A glutamate on one of the target's helices, within reach of an arginine, a tryptophan and a serine from a single loop of the binder, sits in the middle of the site examined here. The target is a DUF6966 domain-containing protein from Rathayibacter, possibly represented by just one domain, and the binder is a nanobody. All structures, and all verdicts on whether binding strengthens, weakens or holds, come from computation rather than measurement.

The target sequence is: MSIDIMRETLRSLEELFISGKDNFWASVMHSLLNELDASLHPEDISNLSRKIIHMYGGMGTFGDAIIYSNGKYPRELNNDLSLLRTQLYKIANHLA

The starting nanobody, numbered sequentially rather than by an antibody scheme, is: QVQLVESGGGLVQAGDSLRLSCAASGLDFYRYVMGWFRQAPGREREFVASIRWSGRSTYGTDSVKGRFAISRDNAKNTMYLQMNSLKPEDTAVYYCAARSLVSLTLEYSYWGQGTQVTVSS

Folding the sequences together gives this model.
């Protein structure tokens, strides 16, 4: 259940970044999904979760990522990003 | 304001194919995971398939995965379920459903009224 929520959250983030044409963060979400799907042991999940938590540090990190599309700040996409980012942090802390 | 309208149901023979459609309105289609559910008389509603706006799909059982194919046309706000090699066990009311991409519970929020599929042996 918790791992399923992490997977769905990461997929939603990937799709959101693709929709907003942010190839860097879309590729980061894709890579995390691949790591999650390759996880065989509980410690793999815990390690991945700690890696995700570390992404939320400081200016210029995932915690501060903003979607710009066509030179604009699409408010709806960034509201969705904020919700999904909060959910990912919660689930990663639960699984760490 | 959100409407999901199923169509394409009917009476068919075992082994036949049928294509269901779900027309969606009143929502920003690309922000939703779309799904098909079915309910046979006296049984609980069961998950059939879902599809994300990206085209990634999930199926409820191996029996369905081998015979059914879910798809979506984001330009037309329409989702489809291609049902091949139909069996009497597939007889049910089929429901279109939608859940937000950002849903925290993975539960579906919007539901259609259903379309009847009857497969005679």
């Amino acid at each position: 259940m918790s791992i399923d929520i992490m997977r769905e959250t990461l997929r939603s983030l990937e799709e959101l970044f693709i929709s907003g044409k942010d190839n860097f963060w879309a590729s980061v979400m894709h890579s995390l999904l691949n790591e999650l799907d390759a996880s065989l042991h509980p410690e793999d999940i815990s390690n991945l979760s700690r890696k995700i938590i570390h992404m939320y540090g400081g200016m210029g990190t995932f915690g501060d990522a903003i979607i710009y599309s066509n030179g604009k700040y699409p408010r709806e996409l960034n509201n969705d990003l904020s919700l999904l980012r909060t959910q990912l942090y919660k689930i990663a802390n639960h699984l760490a | 304001q959100v409407q999901l309208v199923e169509s394409g149901g009917g009476l068919v023979q075992a082994g036949d194919s049928l294509r269901l459609s779900c027309a969606a309105s009143g929502l920003d289609f690309y922000r939703y995971v779309m799904g098909w559910f079915r309910q046979a008389p006296g049984r609980e509603r069961e998950f059939v398939a879902s599809i994300r706006w990206s085209g990634r799909s999930t199926y409820g059982t191996d029996s369905v995965k081998g015979r059914f194919a879910i798809s979506r046309d984001n330009a037309k706000n329409t989702m489809y379920l291609q049902m091949n090699s139909l069996k009497p066990e597939d007889t049910a009311v089929y429901y279109c459903a939608a859940r937000s991409l950002v849903s925290l519970t993975l539960e579906y929020s919007y539901w259609g009224q259903g379309t009847q599929v009857t497969v005679s042996s």

That glutamate is the target's Glu15, and its partners are Arg52, Trp53 and Ser54 of CDR2. Arg52 also pairs with target Glu8, as does Arg99 of CDR3, while Arg31 of CDR1 pairs with target Asp80. The binder's Leu101, Val102, Leu104 and Leu106 lay hydrophobic side chains against the helices.

With Arg52Tyr, the first replacement, the predicted affinity for the target rises. The arginine forms salt bridges with target Glu8 and Glu15 and a hydrogen bond with Ser12. The tyrosine instead hydrogen-bonds to Glu8 and still rests against Arg11 and Glu15, while binder Arg56 gains a salt bridge with target Glu14. A neutral ring may sit more comfortably beside the target's positive Arg11. Tyr52 is carried forward.

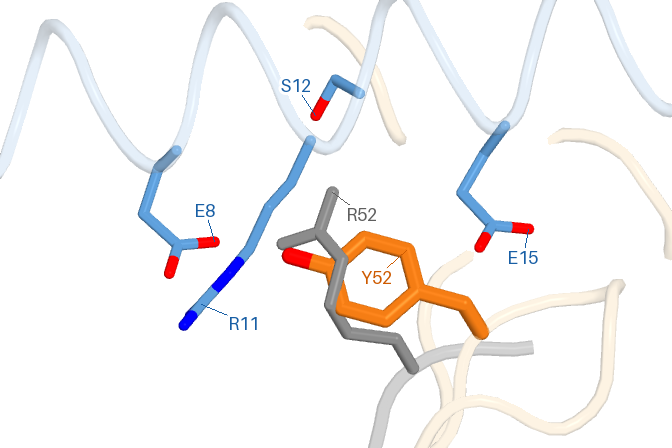
Arg52Tyr beside target Glu8, Arg11, Ser12 and Glu15, with the old side chain gray, the new one orange and the target's residues blue. Dashes in these pictures mark polar contacts in a single prediction; the text goes by what most predictions agree on, which may be fewer bonds.

The modeled complex suggests that Ser54Leu, compared with the best design so far, loosens binding. Leucine keeps the backbone hydrogen bond to target Glu15 and lies against Glu15 and Ile18, but cannot make the serine's side-chain bond to Glu15. The added packing apparently does not repay that loss, and Ser54 stays.

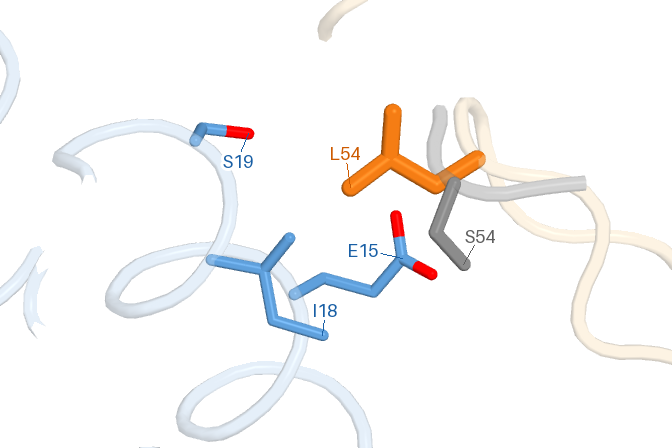
Ser54Leu near target Glu15, Ile18 and Ser19.

Following Leu106Val in CDR3, the complex is predicted to be less stable. Leucine leans on target Glu8, and the shorter, branched valine may not reach it, although the variant cannot be placed reliably enough to tell. Leu106 is retained.

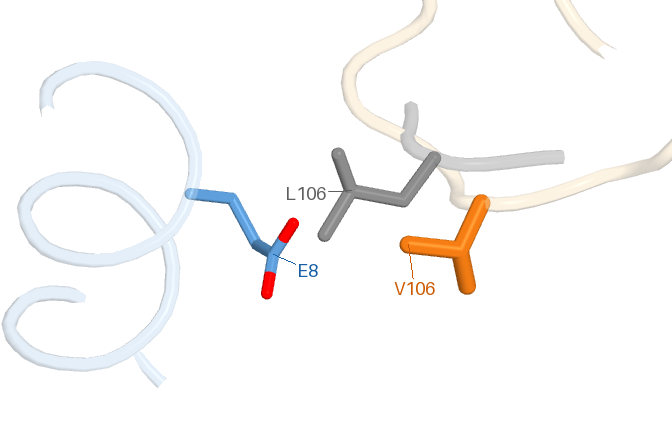
Leu106Val beside target Glu8.

Carrying Leu106Phe instead, the binder is expected to bind about as before. The ring rests on target Glu8 just as leucine does, so there seems to be room for more bulk but no reward for it. The best design so far is unchanged.

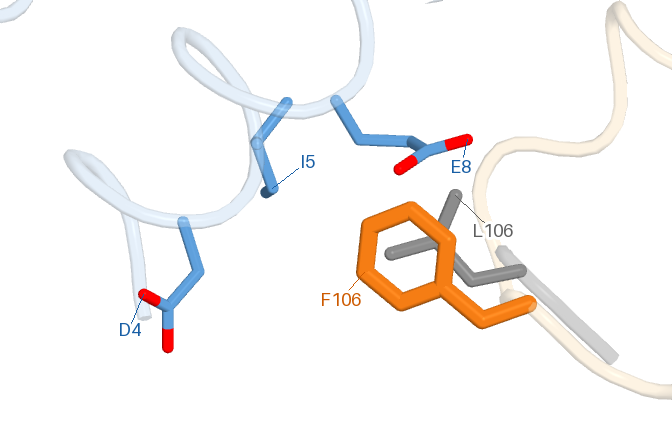
Leu106Phe near target Asp4, Ile5 and Glu8.

Introducing Leu101Trp into CDR3 increases the computed affinity. Leucine touches target Ser12 and Glu15. Tryptophan preserves the backbone hydrogen bond to Ser12, spreads across Glu15, Leu16 and Leu77, and adds a hydrogen bond to Asp80. The indole appears well suited to this spot, offering a broad face to the two leucines and a ring NH to the carboxylate. Trp101 is adopted.

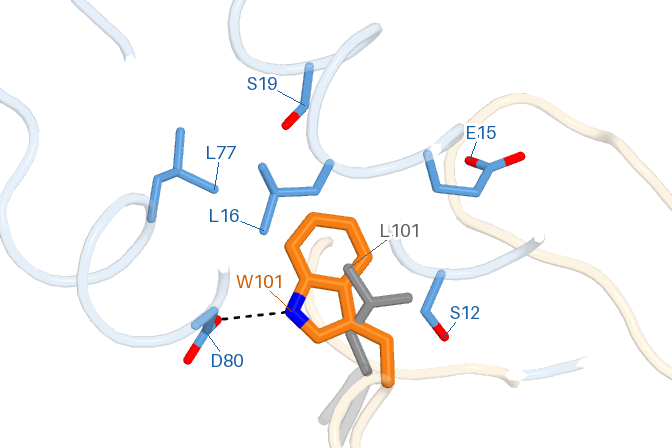
Leu101Trp among target Ser12, Glu15, Leu16, Leu77 and Asp80.

With Trp101Val, the predicted affinity falls sharply. Only the backbone bond to target Ser12 survives at this position, without the packing on Glu15, Leu16 and Leu77 or the bond to Asp80. The order of valine, leucine and tryptophan suggests that reach matters here, and Trp101 remains.

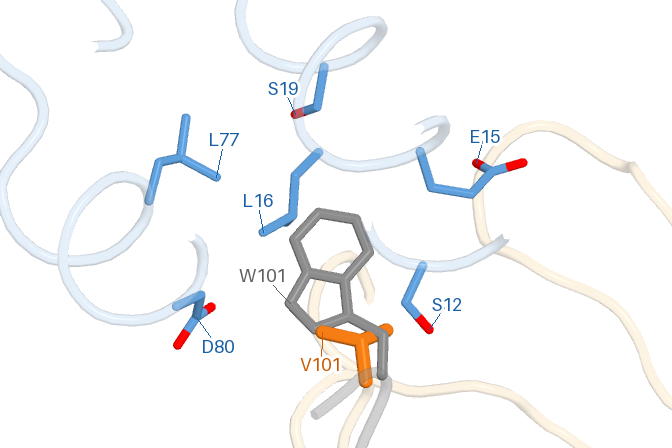
Trp101Val among target Ser12, Glu15, Leu16, Leu77 and Asp80.

Modeling indicates that Tyr52Phe greatly weakens binding, leaving no trustworthy arrangement of the complex. The replacement removes only the hydroxyl, which in the best design so far hydrogen-bonds to target Glu8 and Ser12. Since arginine also bonds to these residues, the position probably needs a polar tip. Tyr52 is kept.

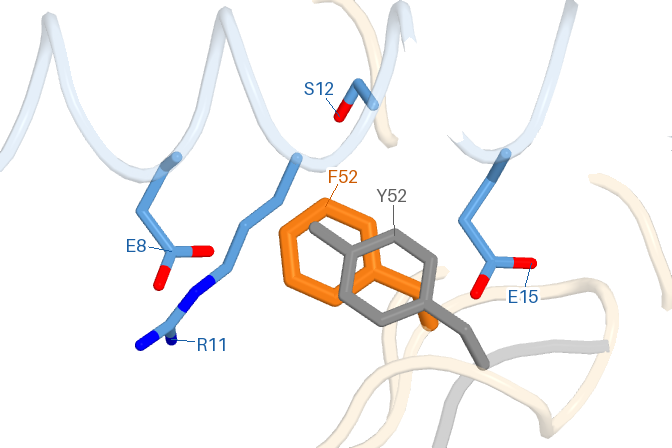
Tyr52Phe beside target Glu8, Arg11, Ser12 and Glu15.

After Ser54Gly, the modeled complex is less stable. Glycine, like leucine, retains the backbone bond to target Glu15 and forfeits the side-chain one, and binder Trp53 also loses touch with target Ile18. That both a larger and a smaller residue fall short points to the hydroxyl of Ser54, which is preserved.

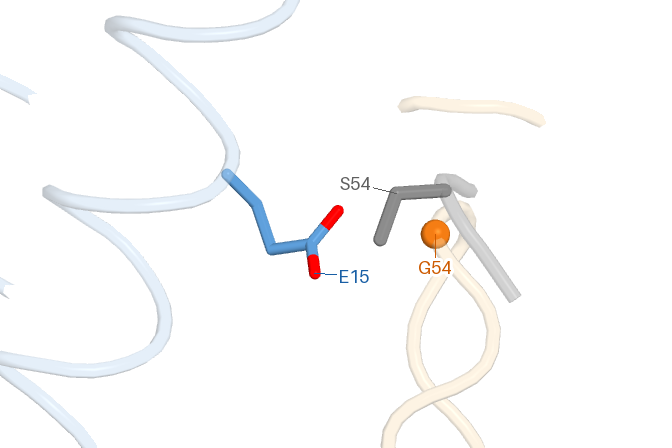
Ser54Gly beside target Glu15.

Bearing Leu104Ala in CDR3, the binder is predicted to bind more readily. Both side chains lie against target Gln87, so the leucine's extra carbons seem unnecessary beside this polar residue. Binder Arg56 regains a salt bridge with target Glu15, but the contacts do not clearly explain the improvement. Ala104 joins the design.

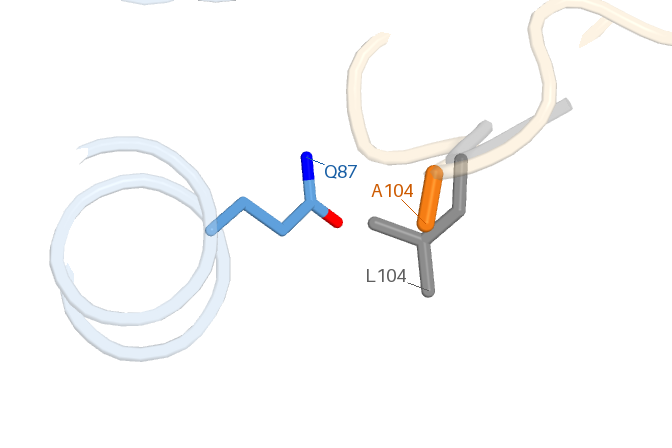
Leu104Ala beside target Gln87.

Introducing Arg56Phe/Val102Gln/Ser103Leu lowers the computed affinity greatly, and the binder's placement becomes uncertain. Phenylalanine cannot form Arg56's salt bridges with target Glu14 and Glu15. Glutamine puts a polar group where Val102 meets target Asp80, Leu83 and Leu84, and leucine enlarges a serine that only grazes Gln87. Any of these could be responsible, and none is kept.

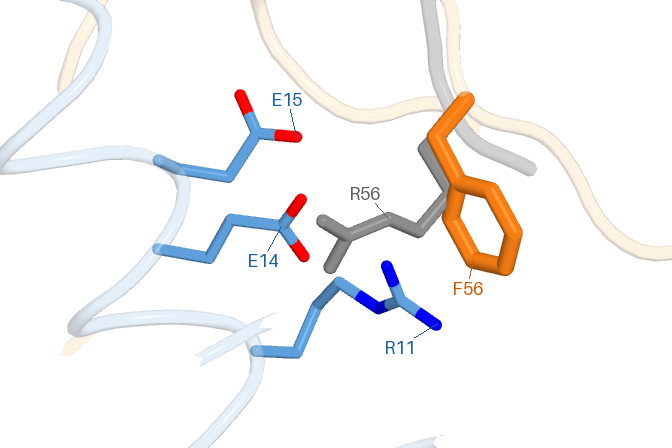
Arg56Phe near target Arg11, Glu14 and Glu15.

With Ser103Tyr alone, the predicted affinity drops steeply, again without a dependable model of the complex. Although the serine has little contact with target Gln87, a large ring here may crowd the helix or distort CDR3. Bulk at this position could therefore have contributed to the preceding result as well. Ser103 stays.

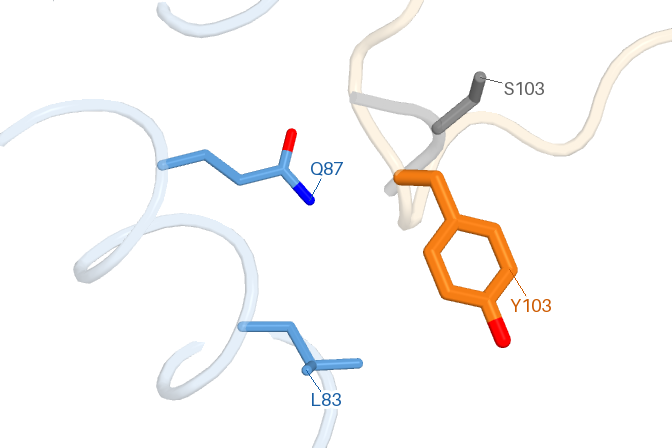
Ser103Tyr near target Leu83 and Gln87.

The calculations suggest that Arg31Glu in CDR1 loosens binding severely, and they settle on no convincing complex. In the best design so far, the arginine lies against target Glu76 and forms salt bridges with it and Asp80. Glutamate would turn that attraction into repulsion, and it is not adopted.

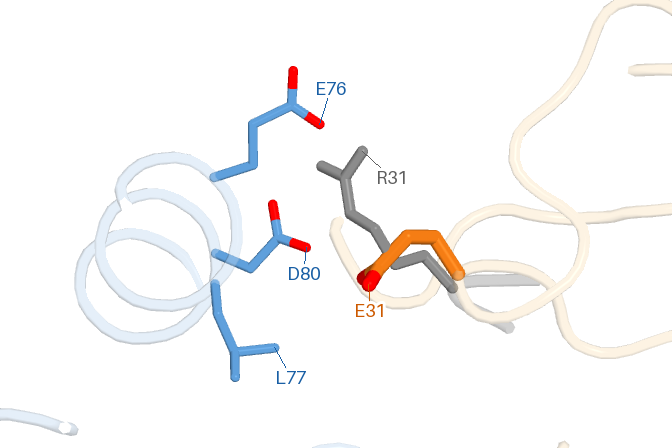
Arg31Glu, laid onto the earlier design's pose, near target Glu76, Leu77 and Asp80.

Following Arg31Gly, the complex is predicted to be far less stable, and its geometry is likewise doubtful. Glycine brings no negative charge toward target Glu76 and Asp80, so repulsion need not be the whole explanation for the glutamate's result. Losing the long, positive side chain seems sufficient, and Arg31 is retained.

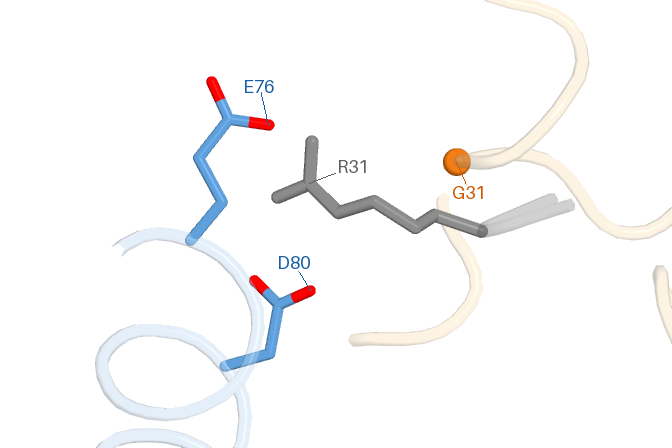
Arg31Gly near target Glu76 and Asp80.

Given Arg56Lys in CDR2, the binder is expected to bind much as it did. Arginine pairs with target Glu14 and Glu15 but also presses against the like-charged Arg11. Lysine keeps only the Glu14 salt bridge, perhaps trading a lost attraction for a relieved repulsion. With nothing gained, Arg56 remains.

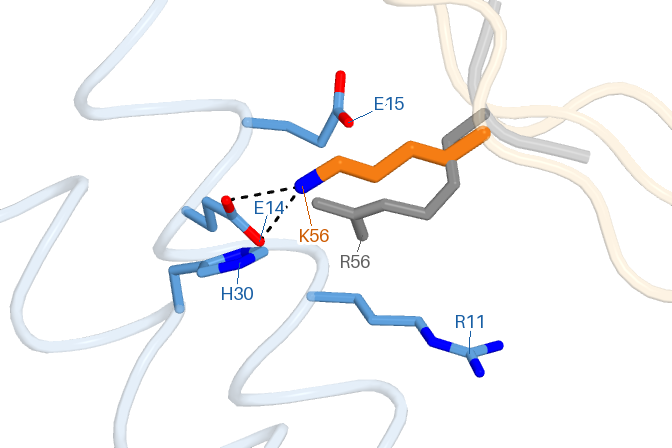
Arg56Lys near target Arg11, Glu14, Glu15 and His30.

Introducing Tyr30Glu/Val102Pro/Ala104Met markedly decreases the predicted affinity, and no reliable binding mode emerges. Glutamate replaces a CDR1 ring resting on target Leu77 and brings negative charge toward an acidic region. Proline constrains the backbone where Val102 meets target Leu83 and Leu84, while methionine restores bulk beside Gln87. Their effects cannot be separated, and all three are dropped.

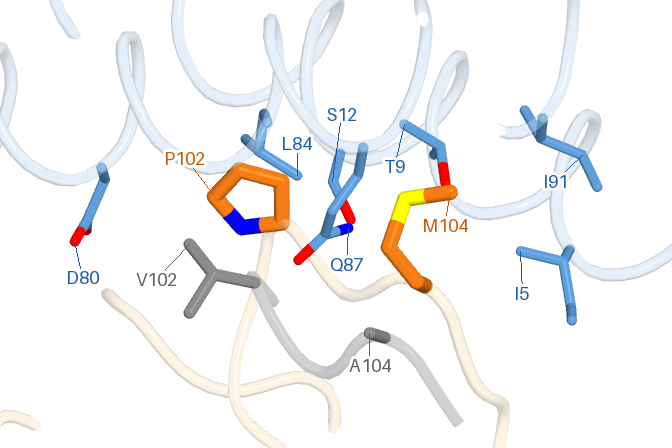
Val102Pro and Ala104Met, laid onto the earlier design's pose, near target Asp80, Leu84 and Gln87.

With Leu106Met, the computed affinity falls. In the best design so far, leucine touches target Asp4, Ile5 and Glu8, whereas methionine reaches Asp4 and Glu8 but misses Ile5. Losing that hydrophobic contact with a more flexible chain may account for the decline. Leu106 is kept.

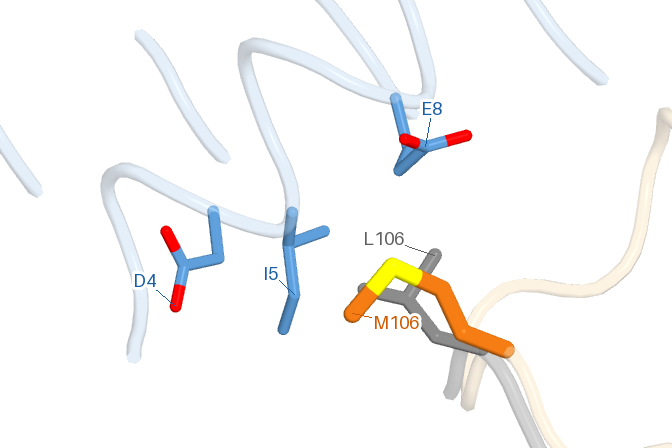
Leu106Met near target Asp4, Ile5 and Glu8.

The modeled complex suggests that Tyr52Arg/Trp53Tyr/Leu106Arg tightens binding. The restored Arg52 forms a salt bridge with target Glu8 while keeping a hydrogen bond to Ser12 and contact with Arg11 and Glu15. Tyr53 covers target Ile18 and Ser19 as tryptophan did, and adds a backbone hydrogen bond to Glu15. Arg106 gives up Asp4 and Ile5 but makes its own salt bridge with Glu8.

Together with binder Arg99, three arginines now surround that carboxylate, which may explain the gain. No single replacement can take the credit, however, and tyrosine outperformed arginine at position 52 in the earlier background. All three are carried forward.

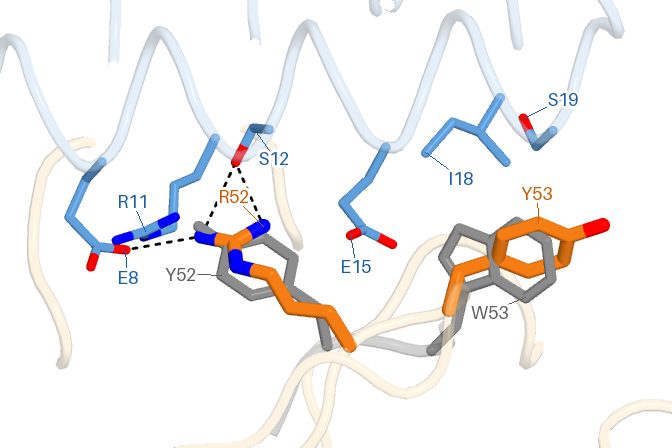
Tyr52Arg and Trp53Tyr along target Glu8, Arg11, Ser12, Glu15, Ile18 and Ser19.

Following Arg99Gln in CDR3, the predicted complex is much less stable and cannot be modeled with confidence. Glutamine is polar but uncharged, so it cannot sustain the salt bridge with target Glu8. The other two arginines apparently do not compensate, although Arg99 may also support the shape of its loop. It stays in place.

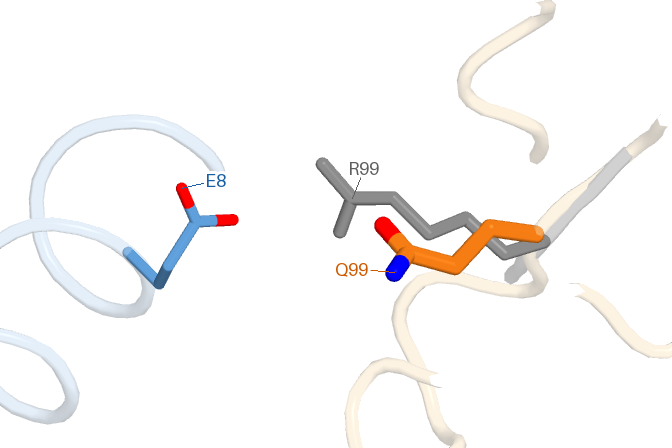
Arg99Gln, laid onto the earlier design's pose, beside target Glu8.

Carrying Tyr53Arg, the binder is predicted to bind far less readily. Arginine touches target Glu15 but loses the tyrosine's backbone bond to it and its packing on Ile18 and Ser19. Binder Ser54 loses its backbone bond to Glu15 too, and Arg56 its salt bridge with Glu14. New links from binder Arg52 to Glu15 and from Ala104 to target Gln87 do not make up the difference. An aromatic ring seems to seat CDR2 better than another positive charge, and Tyr53 is retained.

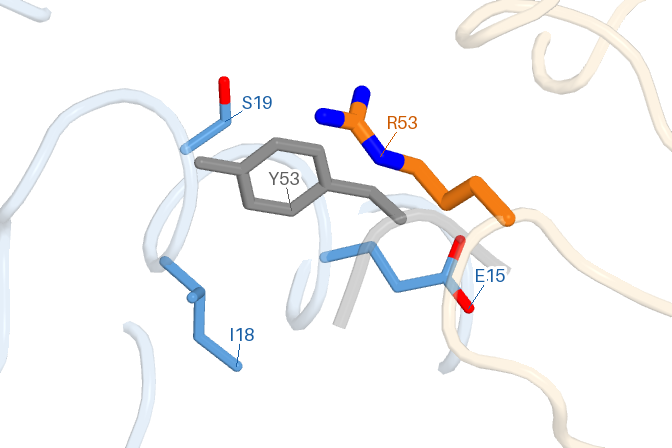
Tyr53Arg near target Glu15, Ile18 and Ser19.

The best design overall thus differs from the start by Trp53Tyr/Leu101Trp/Leu104Ala/Leu106Arg, with position 52 back at arginine. Its interface is modeled with confidence, and its predicted binding is far stronger than that of the starting nanobody.

Its sequence is: QVQLVESGGGLVQAGDSLRLSCAASGLDFYRYVMGWFRQAPGREREFVASIRYSGRSTYGTDSVKGRFAISRDNAKNTMYLQMNSLKPEDTAVYYCAARSWVSATREYSYWGQGTQVTVSS

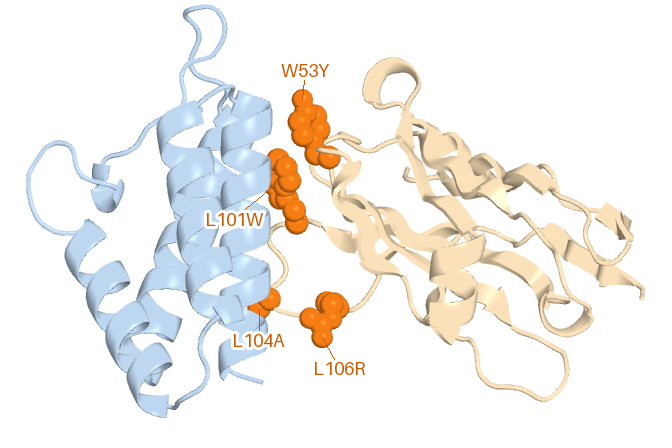
The whole final complex, with the target pale blue, the binder pale orange and the side chains that differ from the start shown as orange spheres.

For this target, the predictions favor positive side chains placed against particular carboxylates: binder Arg31 at target Asp80, Arg99 at Glu8, and arginine or lysine at position 56 beside Glu14. Position 52 calls for a long side chain that donates hydrogen bonds, either tyrosine or arginine, toward target Glu8 and Ser12. At position 106, leucine and phenylalanine perform alike, and arginine is supported only as part of a combination. Between the charges, the models prefer a tryptophan at 101 spanning target Leu16, Leu77 and Asp80, an aromatic ring at 53 over Ile18 and Ser19, and a serine at 54 bonded to Glu15. Near target Gln87 they favor small residues, serine at 103 and alanine at 104. Binder Val102 lies against target Leu84 but is never varied alone, so its requirements remain open.

The predictions argue against removing the charge at binder position 31 or 99, losing the polar group at 52 or 54, shrinking 101, placing a large ring at 103, or using valine or methionine at 106. They also disfavor arginine at 53, where the ring appears to be worth more than added charge, even on so acidic a surface.